# Mutating a minibinder against a phage terminase small subunit

The target, from a Stenotrophomonas P27 family phage terminase small subunit: ANAPLGKAPAHLPTEVAVVWKELEKCALPGVLTSADRFIMEVASSLLSEFRANRGEFVAAKYSHLIGCLARLGLTPADRQKLGTERPRRATHSTSSDP

The starting 84-residue minibinder: SNAEKQREIYRNLLRKLRKNFPDARGEYLREENLLLLVIRFDGKEVVAEIRKKGDGSGYEVLIVNEPDEETREEVRRQLEEILQ

Structure prediction before any mutation:
């Protein structure tokens, strides 16, 4: 399952698609794949909403956003540590700890 | 770049915060220059936004939607002490 991430889904509002591209640029080339598309949509939507209406961005959405970003593995340390294998991101499997 | 420097600053803050809150989870939002933080305090998850003040006088800590006033104030106090 090494298919490329692909373009932002066409159904995304423009403001969400912009965030998708931003998040894509945060990742090392080839790290995000088609398996990450759902998490990318959720993260992009949540971050877009946070930016647009911070006053209504509830605590549960903060936790979801943080979790999505962590599962996408956008921090360089996590990606360097994992090398060629990428967590599935269906759960909070950032536990590449001991 | 300036954004990369800010990212490193907030990464270091998260490391410092984890010394006092080992379960802390956080992600830096580059465009917002903002650290989103979730900690466990007294059996509860508490969500905070941490931003460096524009005048360089320290950090702004906002506790997001913690309804218990005592918890909110104590967490803010502890976070501010760690951050200065």
């Amino acid at each position: 399952a090494n298919a490329p991430l692909g373009k932002a889904p066409a159904h995304l509002p423009t403001e969400v698609a912009v965030v998708w591209k931003e998040l894509e640029k945060c990742a090392l080339p080839g790290v995000l794949t088609s398996a990450d598309r759902f998490i990318m949509e959720v993260a992009s939507s949540l971050l877009s909403e946070f930016r647009a209406n911070r006053g209504e961005f509830v605590a549960a959405k903060y936790s979801h956003l943080i979790g999505c970003l962590a599962r996408l593995g956008l921090t360089p340390a996590d990606r360097q540590k994992l090398g060629t294998e990428r967590p599935r991101r269906a759960t909070h499997s950032t536990s590449s700890d001991p | 770049s300036n954004a990369e420097k800010q990212r490193e600053i907030y990464r270091n803050l998260l490391r410092k915060l984890r010394k006092n809150f080992p379960d802390a989870r956080g992600e830096y939002l580059r465009e917002e220059n903002l650290l989103l933080l979730v900690i466990r305090f007294d059996g509860k998850e508490v969500v905070a936004e941490i931003r460096k003040k524009g005048d360089g006088s320290g950090y702004e800590v906002l506790i997001v939607n913690e309804p218990d006033e005592e918890t909110r104030e104590e967490v803010r106090r502890q976070l501010e002490e760690i951050l200065q």

The binder lays three strands across a mostly helical site, with target F50, Y62 and I66 forming a hydrophobic center and E22, R51 and R54 supplying charge nearby. All structures and binding effects here are predictions, with no laboratory measurement behind them. Mutations are always in the binder, and each variant is built on and compared with the current lead, initially the starting design.

## E27F+E32L+V38Y

Binder E27 lies against target I66, L69 and A70, E32 forms a salt bridge with target R51, and V38 rests on target I66. The variant is predicted to weaken binding sharply. No reliable pose emerges, perhaps because two rings crowd the helix while leucine forfeits the salt bridge.

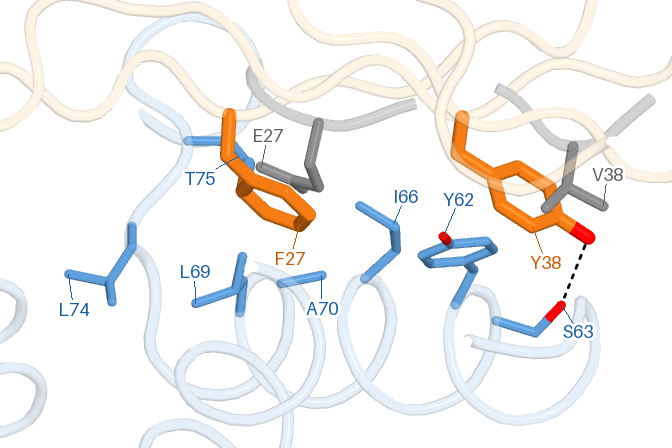
E27F and V38Y near target I66, L69 and A70, with old side chains gray, new ones orange and target residues blue. Only one of the repeated predictions is pictured each time, with dashes for its possible hydrogen bonds; the text counts only contacts that most of the models share.

## R11F+E27G+E49P

Binder R11 has no steady contact, E27 meets target I66, L69 and A70, and E49 pairs with target R54 while hydrogen-bonding to target Y62. Against the current lead, predicted binding is greatly diminished. The pose is uncertain; proline removes the carboxylate and, like glycine, tends to destabilize strands.

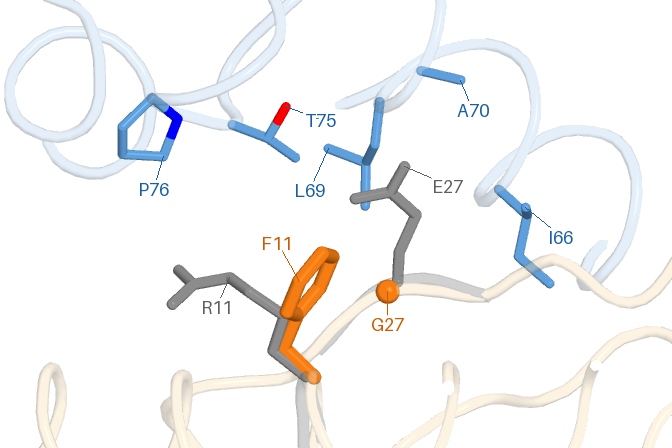
E27G and R11F overlaid on the earlier pose, near target I66, L69 and P76.

## R30K+E49R+V64A

Binder R30 grazes target C26, while E49 and V64 both lean on target Y62. These mutations likely disfavor complex formation strongly. The binder cannot be placed reliably, plausibly because R49 would face target R54 with like charge.

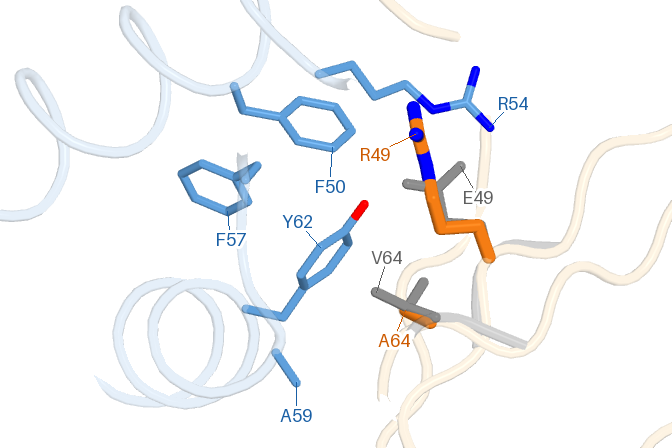
E49R and V64A overlaid on the earlier pose, near target R54 and Y62.

## G26N+E27F+L36I

Binder G26 brushes target I66, E27 lies alongside, and L36 covers target Y62 and I66. Much predicted affinity is lost, and the pose becomes unreliable. Phenylalanine at 27 is again a suspect, though nothing isolates it.

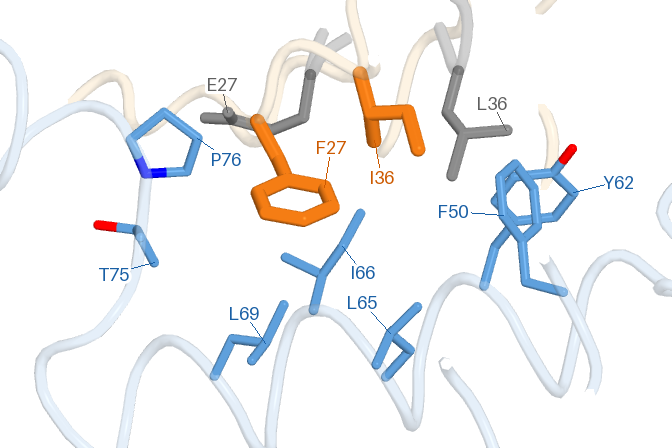
E27F and L36I near target Y62, I66 and L69.

## R25M+V47W+N65F

Binder R25 skims target S63 and I66, V47 sits against target A59 and Y62, and N65 grazes that alanine. The prediction is a large affinity loss, with no dependable pose. Two aromatics may be too much bulk around target A59.

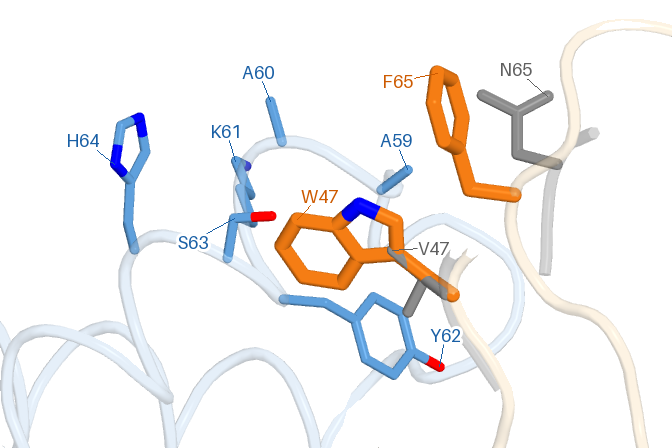
V47W and N65F overlaid on the earlier pose, near target A59 and Y62.

## E27A+E31R+E32D

Binder E27 lies on the hydrophobic patch around target L69, E31 is close to the like-charged target E22, and E32 pairs with target R51. This is likely an improvement, and becomes the current lead.

The pose shifts. Binder R31 now lies against target E22 and forms a salt bridge, while A27 contacts target L69. Binder D32 keeps the bridge to target R51, though it also nears E22. Turning repulsion into attraction and removing an acid from a greasy surface could both help, but their contributions cannot be separated.

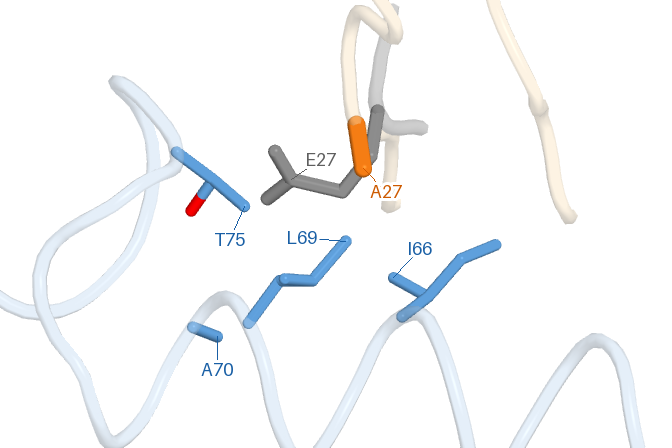
E27A near target I66, L69 and A70.

## R11S+A27V+R31I

In the current lead, R11 touches target P76 and hydrogen-bonds to target Q80, A27 meets target L69, and R31 pairs with target E22. The variant is predicted to weaken binding severely. No credible pose remains, perhaps because neither replacement can maintain its arginine's polar interaction.

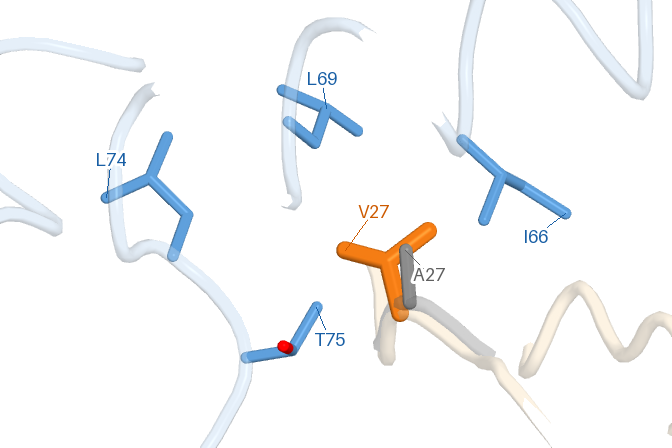
A27V near target I66 and L69.

## R18Y+L36Y+L37F

Binder R18 is near the like-charged target K81, L36 covers target Y62 and I66, and L37 grazes that isoleucine. Relative to the current lead, modelled binding is much diminished and the pose is unresolved. Tyrosine at 36 may overfill the center, outweighing any relief of repulsion.

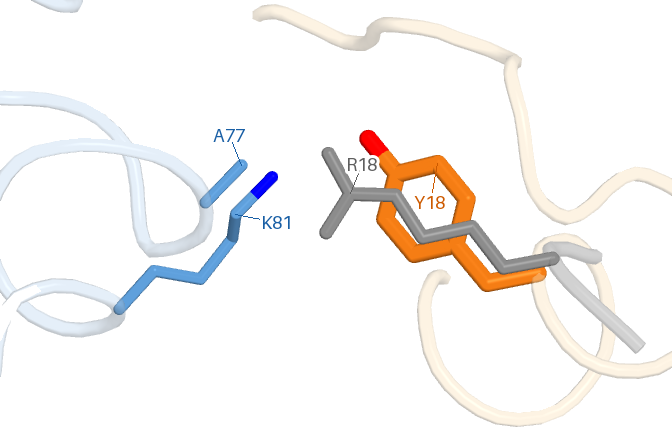
R18Y overlaid on the earlier pose, near target A77 and K81.

## D32Y+L36V

Binder D32 pairs with target R51, and L36 spans target Y62 and I66. The pair likely disfavors complex formation heavily, leaving no trustworthy pose. Tyrosine cannot form the salt bridge, and valine may underfill the center.

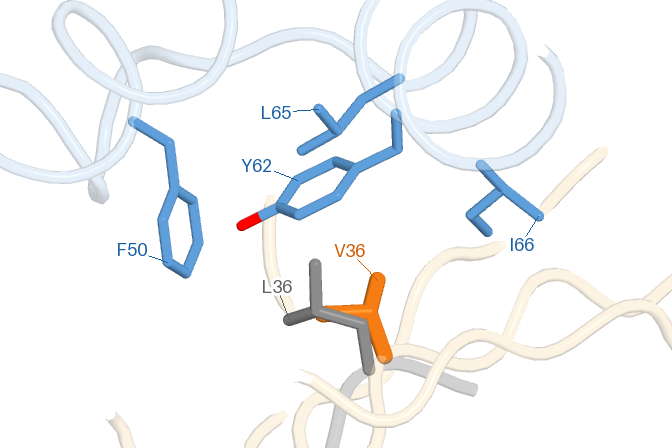
L36V near target F50, Y62, L65 and I66.

## R11K+L14F+D32N

Binder R11 contacts target P76 and Q80, L14 brushes target P76 and A77, and D32 pairs with target R51. Predicted affinity falls steeply, and placement is uncertain. Asparagine keeps aspartate's shape without its charge, so that charge may matter, although the two helix mutations could also be responsible.

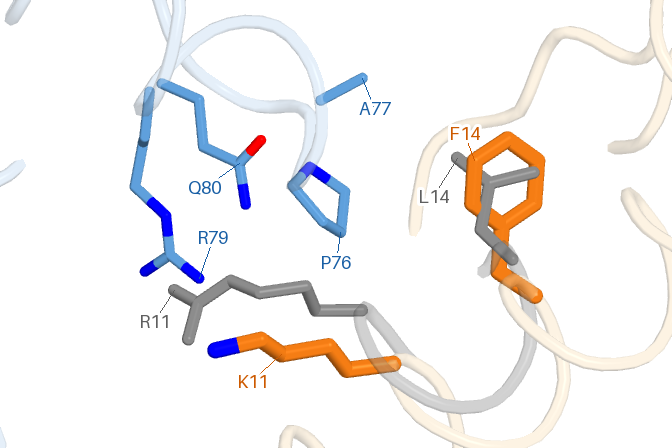
R11K and L14F near target P76, A77 and Q80.

## L35F+L36I

Binder L35 has no steady target contact, while L36 rests on target Y62 and I66. The prediction is an affinity gain, and this variant becomes the current lead.

The pose shifts again. Binder I36 reaches target L65 as well as Y62 and I66, F35 grazes target P76, and A27 loosens from target L69. Isoleucine suits a strand and may fit this hydrophobic surface better. Yet L36I also appeared in the poorly ranked G26N+E27F+L36I, so any benefit depends on context, and L35F may contribute.

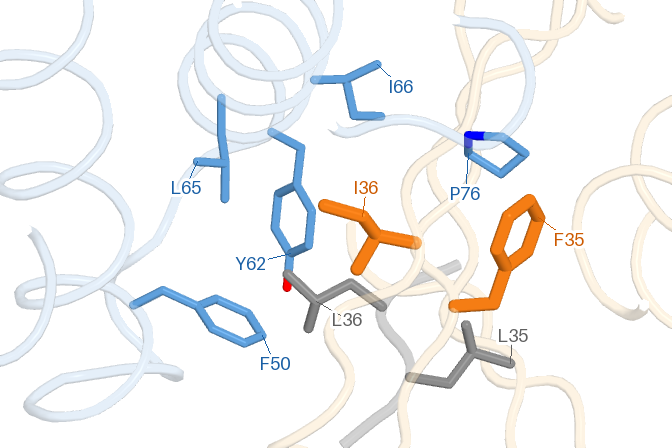
L36I and L35F near target Y62, L65, I66 and P76.

## R11Q+R18N+A27I

Binder R11 rests on target P76, R18 grazes target A77, and A27 lightly touches target I66, L69, T75 and P76. This is likely a major setback.

Binder I27 does nestle against target I66 and L69, but Q11 only skims target P76 and Q80, and N18 makes no steady contact. Elsewhere, binder R25 loses its hydrogen bond to target S63, R31 its packing against target E22, and I36 its contact with target L65. The larger residue at 27 may prop the sheet away, gaining locally at the wider interface's expense.

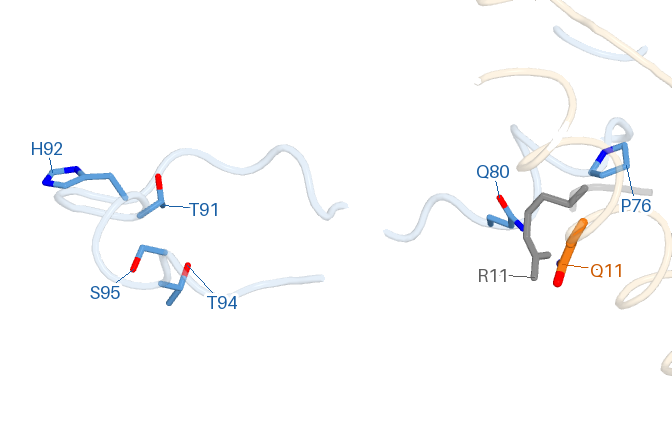
R11Q near target P76 and Q80.

## R11Y+G26F+E49K

Binder R11 meets target P76, G26 brushes target I66, T75 and P76, and E49 engages target R54 and Y62. The variant is expected to weaken binding greatly. With no reliable pose, repulsion between K49 and target R54 and crowding at 26 are only plausible explanations.

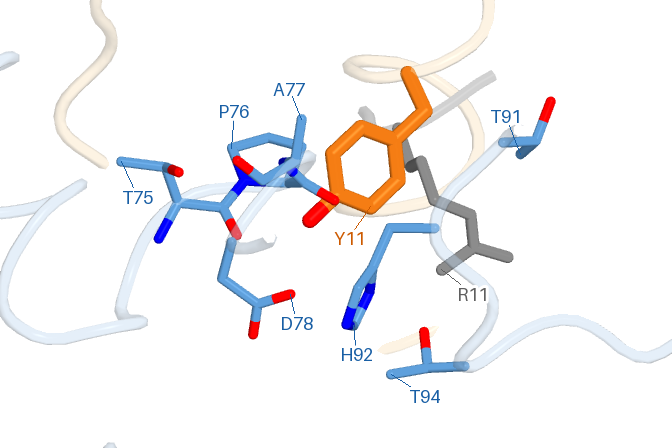
R11Y overlaid on the earlier pose, near target T75, P76 and A77.

## R11Q+R25Y+E49V

Binder R11 lies on target P76, R25 hydrogen-bonds to target S63, and E49 engages target R54 and Y62. Compared with the current lead, predicted binding is far poorer and the pose indeterminate. Valine suits a strand, so the missing carboxylate seems a likelier problem at 49 than backbone distortion.

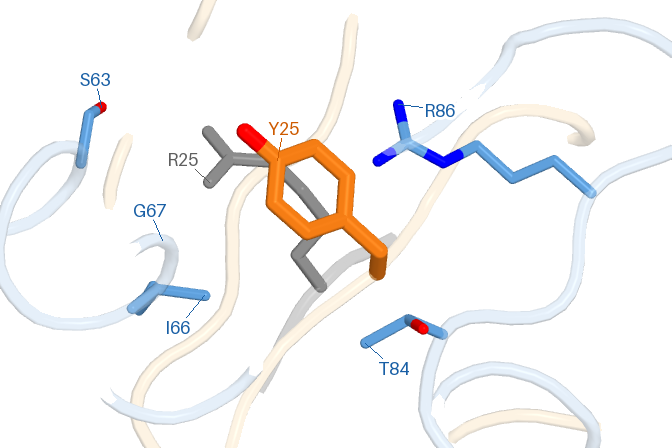
R25Y near target S63, I66 and G67.

## R11Q+R31M

Binder R11 touches target P76, and R31 pairs with target E22. These mutations likely disfavor complex formation markedly, and no convincing pose is found. Methionine offers a long side chain without charge, suggesting that the salt bridge matters, though R11Q confounds the comparison.

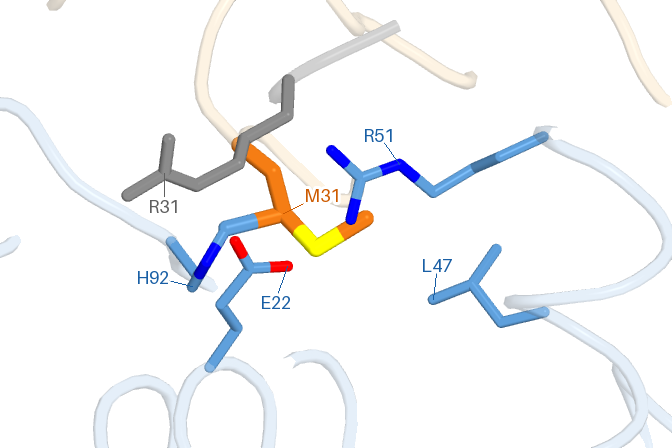
R31M near target E22, L47 and R51.

## R11A+D32P+F35S

Binder R11 and F35 touch target P76, the latter lightly, and D32 lies against target R51 in a salt bridge. A great deal of predicted affinity is lost, along with any dependable pose. Proline removes the charge and may distort the loop, while both other mutations trim side chains near target P76.

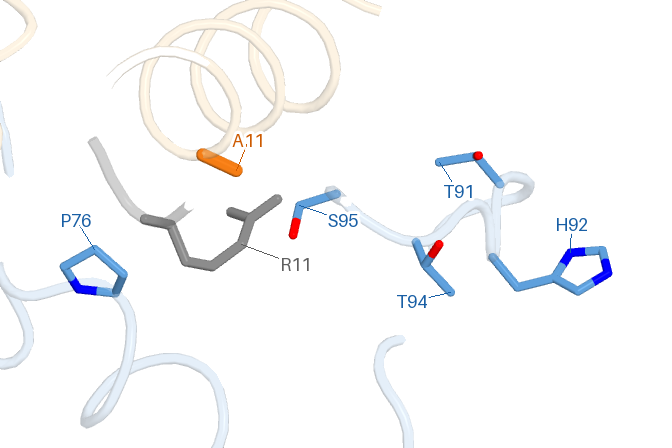
R11A near target P76.

## The best design and what the target wants

The best design carries E27A+E31R+E32D+L35F+L36I: SNAEKQREIYRNLLRKLRKNFPDARGAYLRRDNLFILVIRFDGKEVVAEIRKKGDGSGYEVLIVNEPDEETREEVRRQLEEILQ

It ranks far above the start in predicted binding, and its modelled interface is confident.

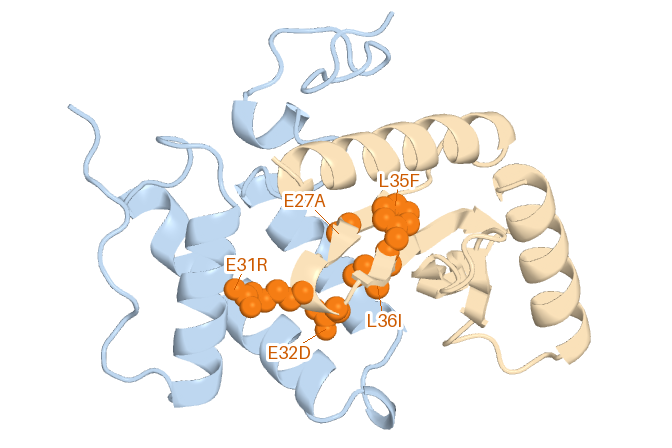
The final complex, target pale blue and binder pale orange, with side chains that differ from the start as orange spheres.

The predictions favor a center of medium-sized aliphatic side chains. Binder L29 and L34 cover target F50, I36 spans target Y62, L65 and I66, V38 meets target I66, and V47 and V64 flank target Y62. Alanine is the favored residue at 27.

Around this center, they favor complementary charges: arginine at binder 31 for target E22, an acid at 32 for target R51, and glutamate at 49 for target R54 and Y62. Binder R25 and E45 hydrogen-bond to target S63, and R11 rests on target P76.

The predictions argue against aromatics at binder 27, 36, 38 or 47, branched side chains at 27, and removing the charges at 31, 32 or 49. Because every variant combines mutations, these preferences are inferences from patterns rather than isolated effects.